# A nanobody against an RCK C-terminal domain protein

The starting design is a 113-residue nanobody modelled against the RCK C-terminal domain-containing protein of Prolixibacter bellariivorans.

Target sequence, possibly one domain of the protein: MLIPKQNNILNEIPNLEIIALKVEPISPLISQSLAEVQFRRTCGVTLLALKRGEELHEHPPANTIFREGDIAYVLGKPEQVARAVELFAHAGAE

Starting design: DVQLVESGGGLVQPGGSLRLSCAASESLSSIRNVAWYRQGPGEQRELVAVINSLGGTYYADSVKGRFTISRDNAKNMVYLLMSNLRPEDTAVYYCNRWGSGPWGQGTQVTVSS

A model of the two together, with the target as the first chain:
């Protein structure tokens, strides 16, 4: 990546990010399952893992239900991640 | 089981406003998340907005800043106030629990000049 190339690789490859998002108390996610939320369809991100307390659950099953304080690790483009951020923490004032 | 019934659709000019209603057959407070969806001609149903029992909301990018979801548990009603309507907002609108079927009849919103 640091070696100069003739091609503009960054313009041709999606700029994917992995970010950790905490389920805040006002989040609509609380009490919803992964199957119900449909992250890929709702905001375009993929859920990679869920941390609950000290436990990390990779590839959580579709019937997993969100609780306050859960930390979701999501993969997506910056604009998709921005939509996911609103879902986890947004109270309508931001 | 609590039924949710949509109403308030109609024909509106671009830039106009319309308020949709979602009436619960029993206590709405037993439903944590209520969502509005829409389905345009030949399109898949898409999430428009969500409101939880604490007033937390989520909006799809396409409607953010133009639509407002609200909830009145005492009246067993959820509302979708749609402002600055565009032709691409034309769809059948449904309210339901977030992520659940079965779907009701919906209410048609048509935005045309």
């Amino acid at each position: 990546m640091l070696i100069p190339k003739q091609n503009n690789i960054l313009n041709e490859i999606p700029n994917l990010e992995i970010i950790a998002l905490k389920v805040e108390p006002i989040s609509p996610l609380i009490s919803q399952s992964l199957a119900e939320v449909q992250f890929r369809r709702t905001c375009g991100v993929t859920l990679l893992a869920l941390k609950r307390g000290e436990e990390l659950h990779e590839h959580p099953p579709a019937n997993t239900i969100f609780r306050e304080g859960d930390i979701a690790y999501v993969l997506g483009k910056p604009e998709q991640v921005a939509r996911a951020v609103e879902l986890f923490a947004h109270a309508g004032a931001e | 089981d609590v039924q949710l019934v949509e109403s308030g659709g109609g024909l509106v000019q671009p830039g106009g406003s319309l308020r949709l209603s979602c009436a619960a057959s029993e206590s709405l407070s037993s439903i944590r998340n209520v969502a509005w969806y829409r389905q345009g001609p030949g399109e898949q149903r898409e999430l428009v907005a969500v409101i939880n029992s604490l007033g937390g909301t989520y909006y799809a990018d396409s409607v953010k800043g133009r639509f407002t979801i609200s909830r009145d548990n005492a009246k067993n009603m959820v509302y979708l106030l749609m402002s600055n309507l565009r032709p691409e907002d034309t769809a059948v609108y449904y309210c339901n629990r977030w992520g659940s079927g079965p779907w009701g009849q919906g209410t048609q919103v048509t935005v045309s000049s």

All structures and binding effects here are inferred by computation, not observed. Numbering is sequential along each chain and follows no antibody scheme.

The binder sits across a target loop, Pro25 to Ser33, and nearby helices. Its Arg32, Asn33 and Asn52 hydrogen-bond to the loop's backbone, its Trp98 lies between loop and helices, and its Tyr58 rests on the helices. From the framework, Asp61 and Lys64 form salt bridges with target Arg83 and Glu86, respectively. Each variant changes the working design, the best binder so far.

## CDR2 and CDR3 across the loop and helices

Should G56S be made in CDR2, recognition of the target is predicted to continue about unaltered. Binder Gly56 only grazes target Ile26 and Pro28. Serine adds a hydrogen bond to the Ile26 backbone, which may merely replace one to water. The working design stays as it is.

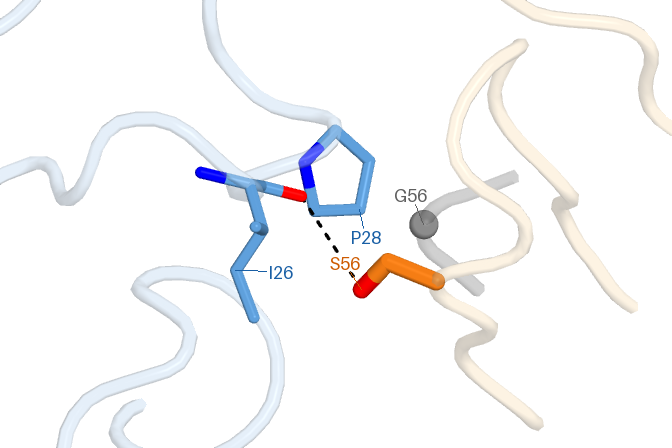
G56S beside target Ile26 and Pro28, with the old residue in gray, the new side chain in orange and the target's residues in blue. In every panel, a dashed line is a polar contact in that particular model; the description keeps to bonds found in a majority of the models.

Once Y58L is in CDR2, predicted affinity is far lower. The tyrosine lies against target Thr42, Glu86 and Leu87, whereas the leucine variant has no reliable placement. A shorter, branched side chain probably cannot cover this helical surface as a flat ring does. Tyrosine stays.

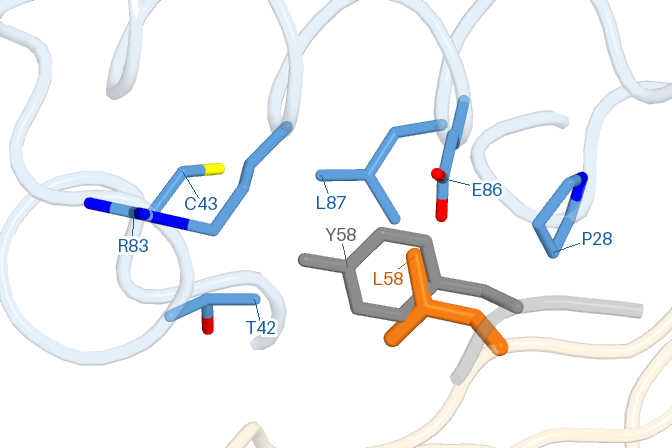
Y58L among target Thr42, Cys43, Arg83, Glu86 and Leu87.

The computed outcome of G99R, in CDR3, is a strongly destabilized complex. Glycine just brushes target Glu36, and although arginine could in principle pair with that acid, no convincing complex emerges. The binder's loop may need glycine's small size or flexibility here, and the change is dropped.

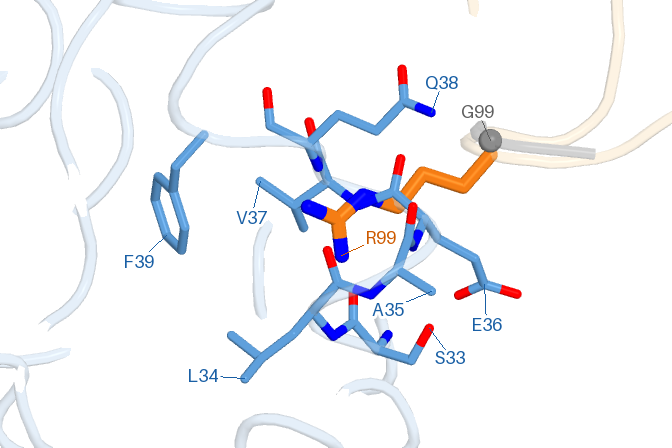
G99R laid onto the earlier design's pose, beside target Ser33 to Phe39.

With N52V in CDR2, modelled target binding is greatly diminished. The asparagine hydrogen-bonds to the backbone of target Ile26 and leans on Pro28. Valine's side chain cannot make that bond, a likely reason why the binder's position becomes uncertain. Asparagine is kept.

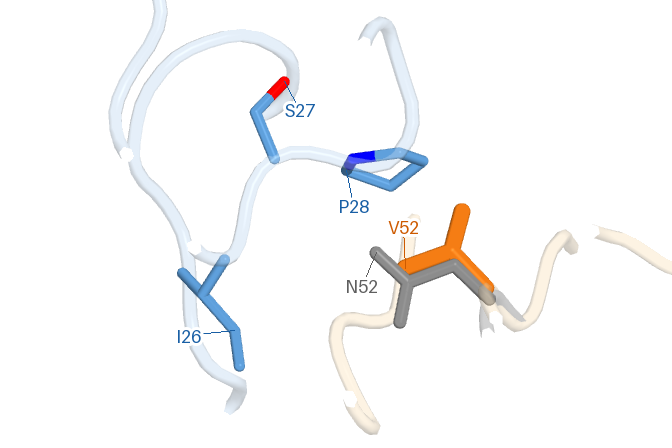
N52V laid onto the earlier design's pose, near target Ile26, Ser27 and Pro28.

Should G56V be made, recognition is expected to improve greatly. Valine packs against target Ile26 and Pro28, which glycine hardly reaches, and binder Tyr58 gains contact with target Arg83. Given the neutral result with serine, the benefit seems to come from covering a nonpolar patch with a nonpolar side chain. G56V enters the working design.

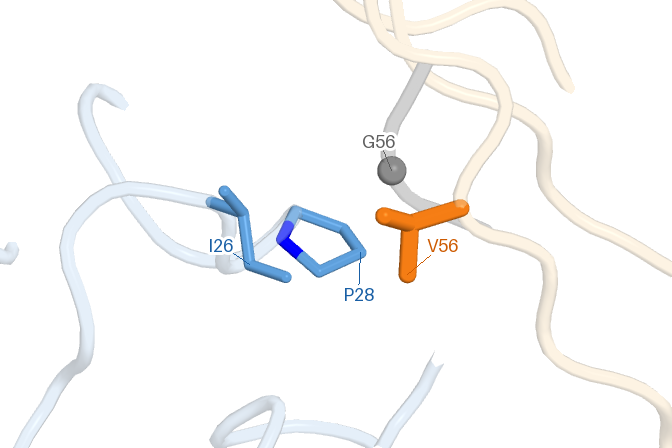
G56V beside target Ile26 and Pro28.

## CDR3 and the tip of CDR2

Once W98V is in CDR3, computed affinity is much lower. Tryptophan spans target Pro28, Leu29, Gln32, Val37 and Leu87, and its backbone hydrogen-bonds to Gln32. Valine presumably leaves much of this largely hydrophobic site empty. The variant finds no dependable fit and is set aside.

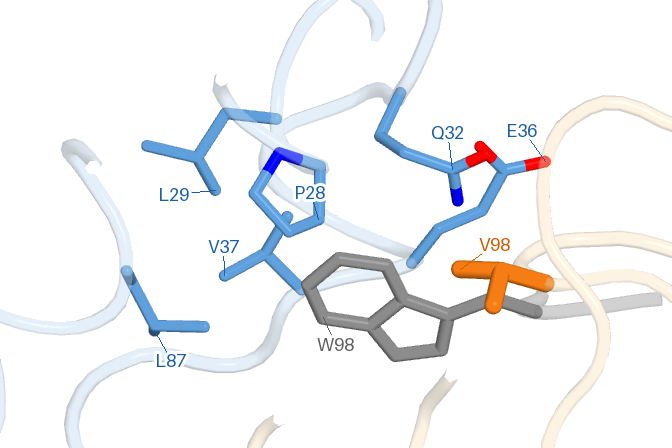
W98V laid onto the earlier design's pose, among target Pro28, Leu29, Gln32, Val37 and Leu87.

The predicted outcome of W98L is a severely destabilized complex. Leucine is larger than valine but still lacks tryptophan's reach from the target's loop to its Val37 and Leu87, and the docking is again unresolved. Hydrophobicity alone appears insufficient, and tryptophan stays.

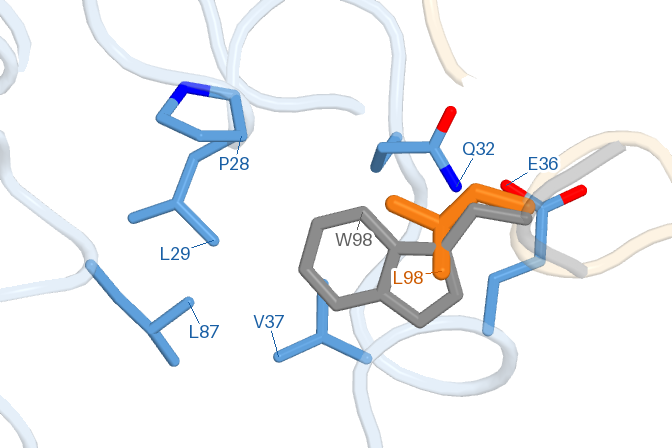
W98L laid onto the earlier design's pose, near target Pro28, Leu29, Val37 and Leu87.

With S100R in CDR3, target binding is predicted to be sharply diminished. Serine makes only glancing contact with target Glu36. Arginine offers the complementary charge, yet this variant cannot be placed with confidence, and the contacts do not explain why. The working design is unchanged.

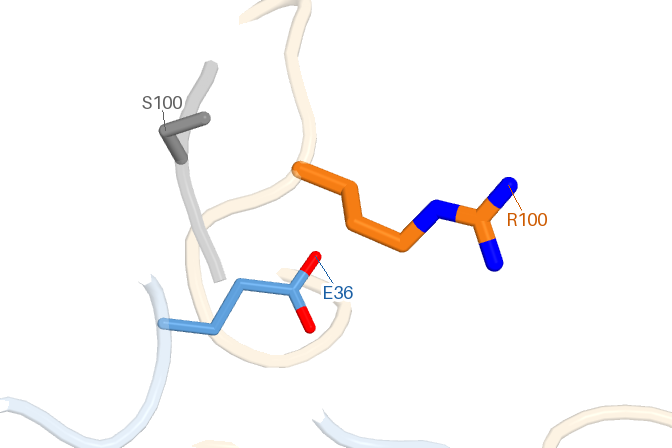
S100R laid onto the earlier design's pose, beside target Glu36.

Should L54R be made in CDR2, modelled recognition remains much the same. Leucine rests on target Ile26, while arginine only skims Pro25 and Ile26. Elsewhere, a hydrogen bond from binder Gln44 to target Arg41 disappears. Neither loss seems to matter much, but without a gain the change is not kept.

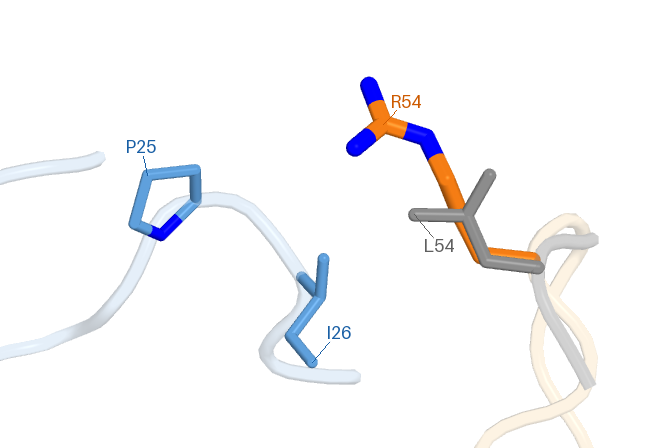
L54R beside target Pro25 and Ile26.

Once W98F is in the sequence, expected affinity is far lower. Phenylalanine preserves an aromatic ring for the site between target Pro28 and Leu87, but yields no trustworthy pose. The site may need the full breadth of tryptophan's fused rings, so the working design retains them.

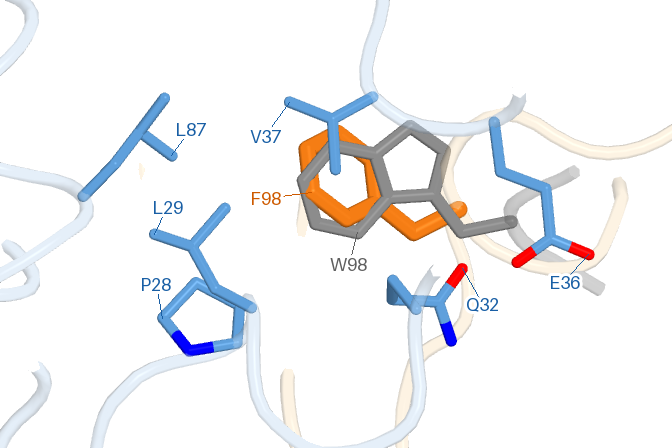
W98F among target Pro28, Leu29, Gln32, Val37 and Leu87.

The modelled outcome of W98Q is a much less stable complex, with no clear binding geometry. Glutamine has a side-chain NH, as tryptophan does, but the original hydrogen bond to target Gln32 comes from the backbone. The side chain's job is probably packing, which a flexible polar amide does poorly. The variant is discarded.

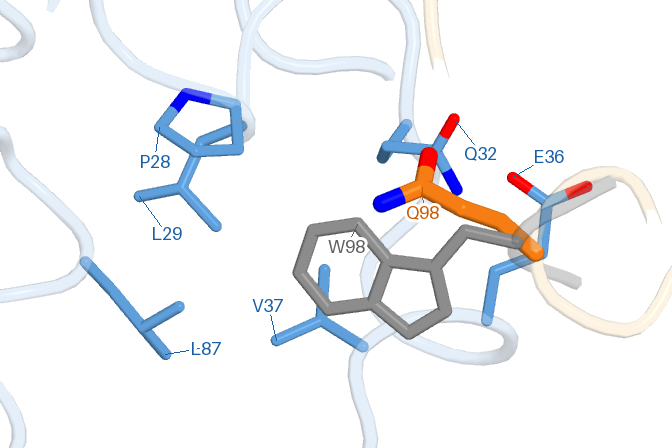
W98Q laid onto the earlier design's pose, near target Pro28, Gln32, Val37 and Leu87.

## CDR2 against the helices

With Y58F, predicted target binding is enhanced. In the working design, the tyrosine hydrogen-bonds to the backbone of target Thr42 and contacts Thr42, Arg83, Glu86 and Leu87. Phenylalanine gives up the bond, keeps the packing and also reaches target Cys43. Losing the hydroxyl may let the ring settle more snugly. Y58F joins G56V in the working design.

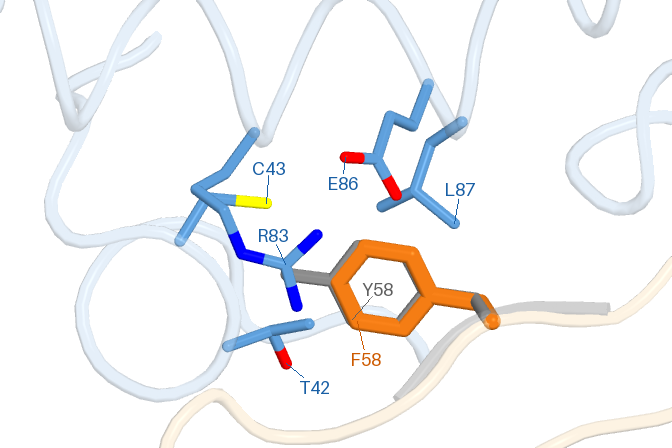
Y58F among target Thr42, Cys43, Arg83, Glu86 and Leu87.

Should F58L be made, recognition is predicted to deteriorate sharply. Without the ring that bridges target Cys43 and Leu87, the binder has no well-defined seat. Leucine has now fallen short of both tyrosine and phenylalanine, which suggests that aromatic shape matters. Phenylalanine stays.

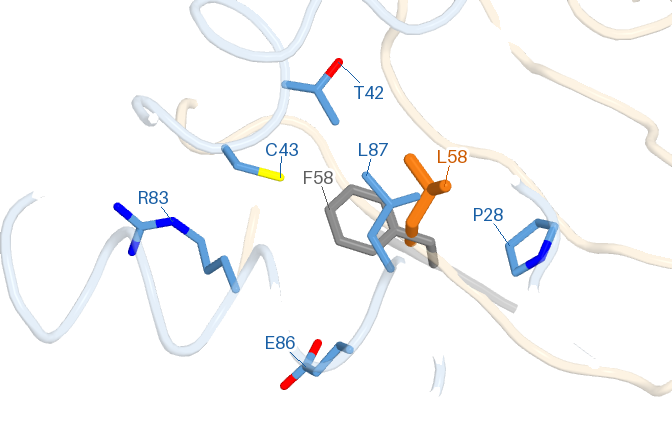
F58L near target Thr42, Cys43, Arg83, Glu86 and Leu87.

## CDR3 beside target Glu36

Once S100R is in the design carrying G56V and Y58F, computed affinity is higher. Serine has no consistent partner here, while arginine lies against target Glu36, forms a salt bridge with it and hydrogen-bonds to the backbone of target Ser31.

This variant differs from the earlier S100R variant only by Y58F. Perhaps phenylalanine seats the binder so that arginine can engage, though the contacts do not establish a mechanism. A change rejected in one background can help in another, and S100R is carried forward.

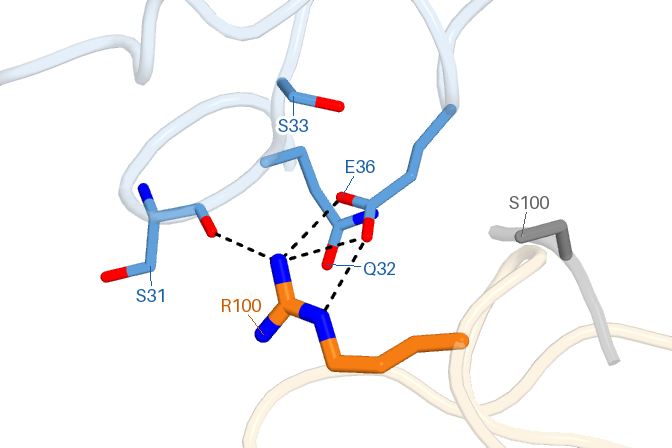
S100R with the old binder laid onto the new pose, beside target Ser31, Gln32, Ser33 and Glu36.

## Along CDR2

The computed outcome of L54E is an essentially unchanged complex. Glutamate contacts target Ile26 as leucine does, presumably through the carbon part of its side chain. Tolerance of either charge suggests that this position is partly exposed to water. Leucine remains.

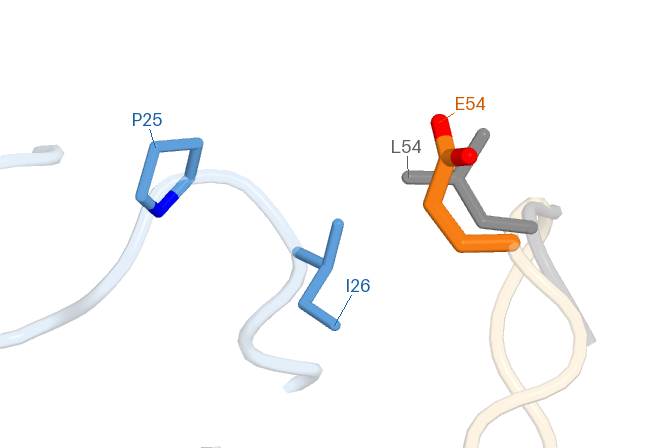
L54E beside target Pro25 and Ile26.

With V56E, expected target binding is greatly diminished. Valine's packing on target Ile26 and Pro28 gives way to an uncertain arrangement. Binder position 56 appears more enclosed than 54, so a carboxylate would likely shed water without finding a compensating partner. Valine is kept.

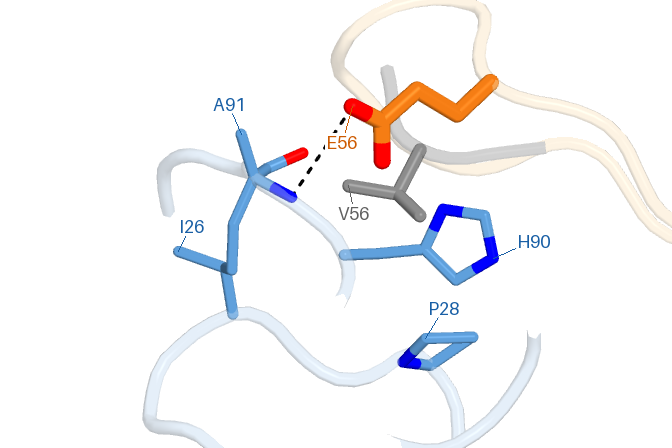
V56E near target Ile26, Pro28, His90 and Ala91.

Should F58R be made, recognition is expected to deteriorate severely. Arginine could in principle pair with target Glu86, but it replaces the ring with a positive charge near target Leu87 and Arg83. No credible pose results, plausibly through lost packing and repulsion, and the change is rejected.

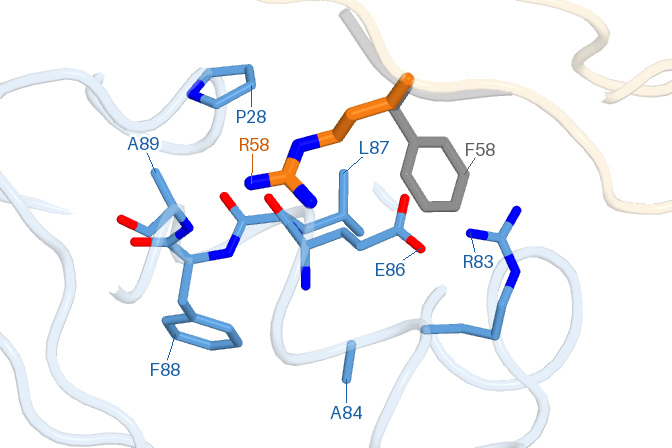
F58R laid onto the earlier design's pose, near target Arg83, Glu86 and Leu87.

## The whole interface

The best design carries G56V, Y58F and S100R. It is predicted to bind far better than the starting design, with a confidently modelled interface.

Final design: DVQLVESGGGLVQPGGSLRLSCAASESLSSIRNVAWYRQGPGEQRELVAVINSLGVTFYADSVKGRFTISRDNAKNMVYLLMSNLRPEDTAVYYCNRWGRGPWGQGTQVTVSS

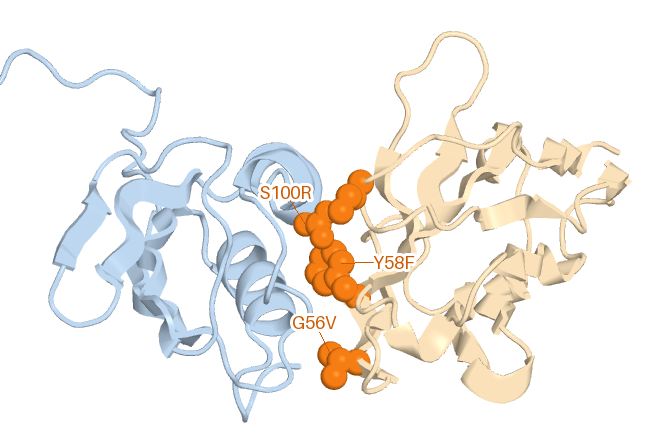
The final complex, with the target in pale blue, the binder in pale orange and the side chains that differ from the start as orange spheres.

The predictions favor a closely fitted hydrophobic core on the binder: Trp98 between the target's loop and helices, Phe58 on the helices, and Val56 over target Ile26 and Pro28. Around it, they favor binder Asn52 bonding to the loop's backbone and, with Phe58 present, Arg100 pairing with target Glu36. The CDR1 hydrogen bonds and framework salt bridges persist, though no variant tests them. Binder position 54 accepts leucine or either charge.

They argue against smaller side chains at binder position 98, even phenylalanine, and against leucine or arginine at 58, glutamate at 56, valine at 52 and arginine in place of Gly99. An opposite charge nearby on the target is not enough to justify a charged side chain, least of all at the cost of core packing.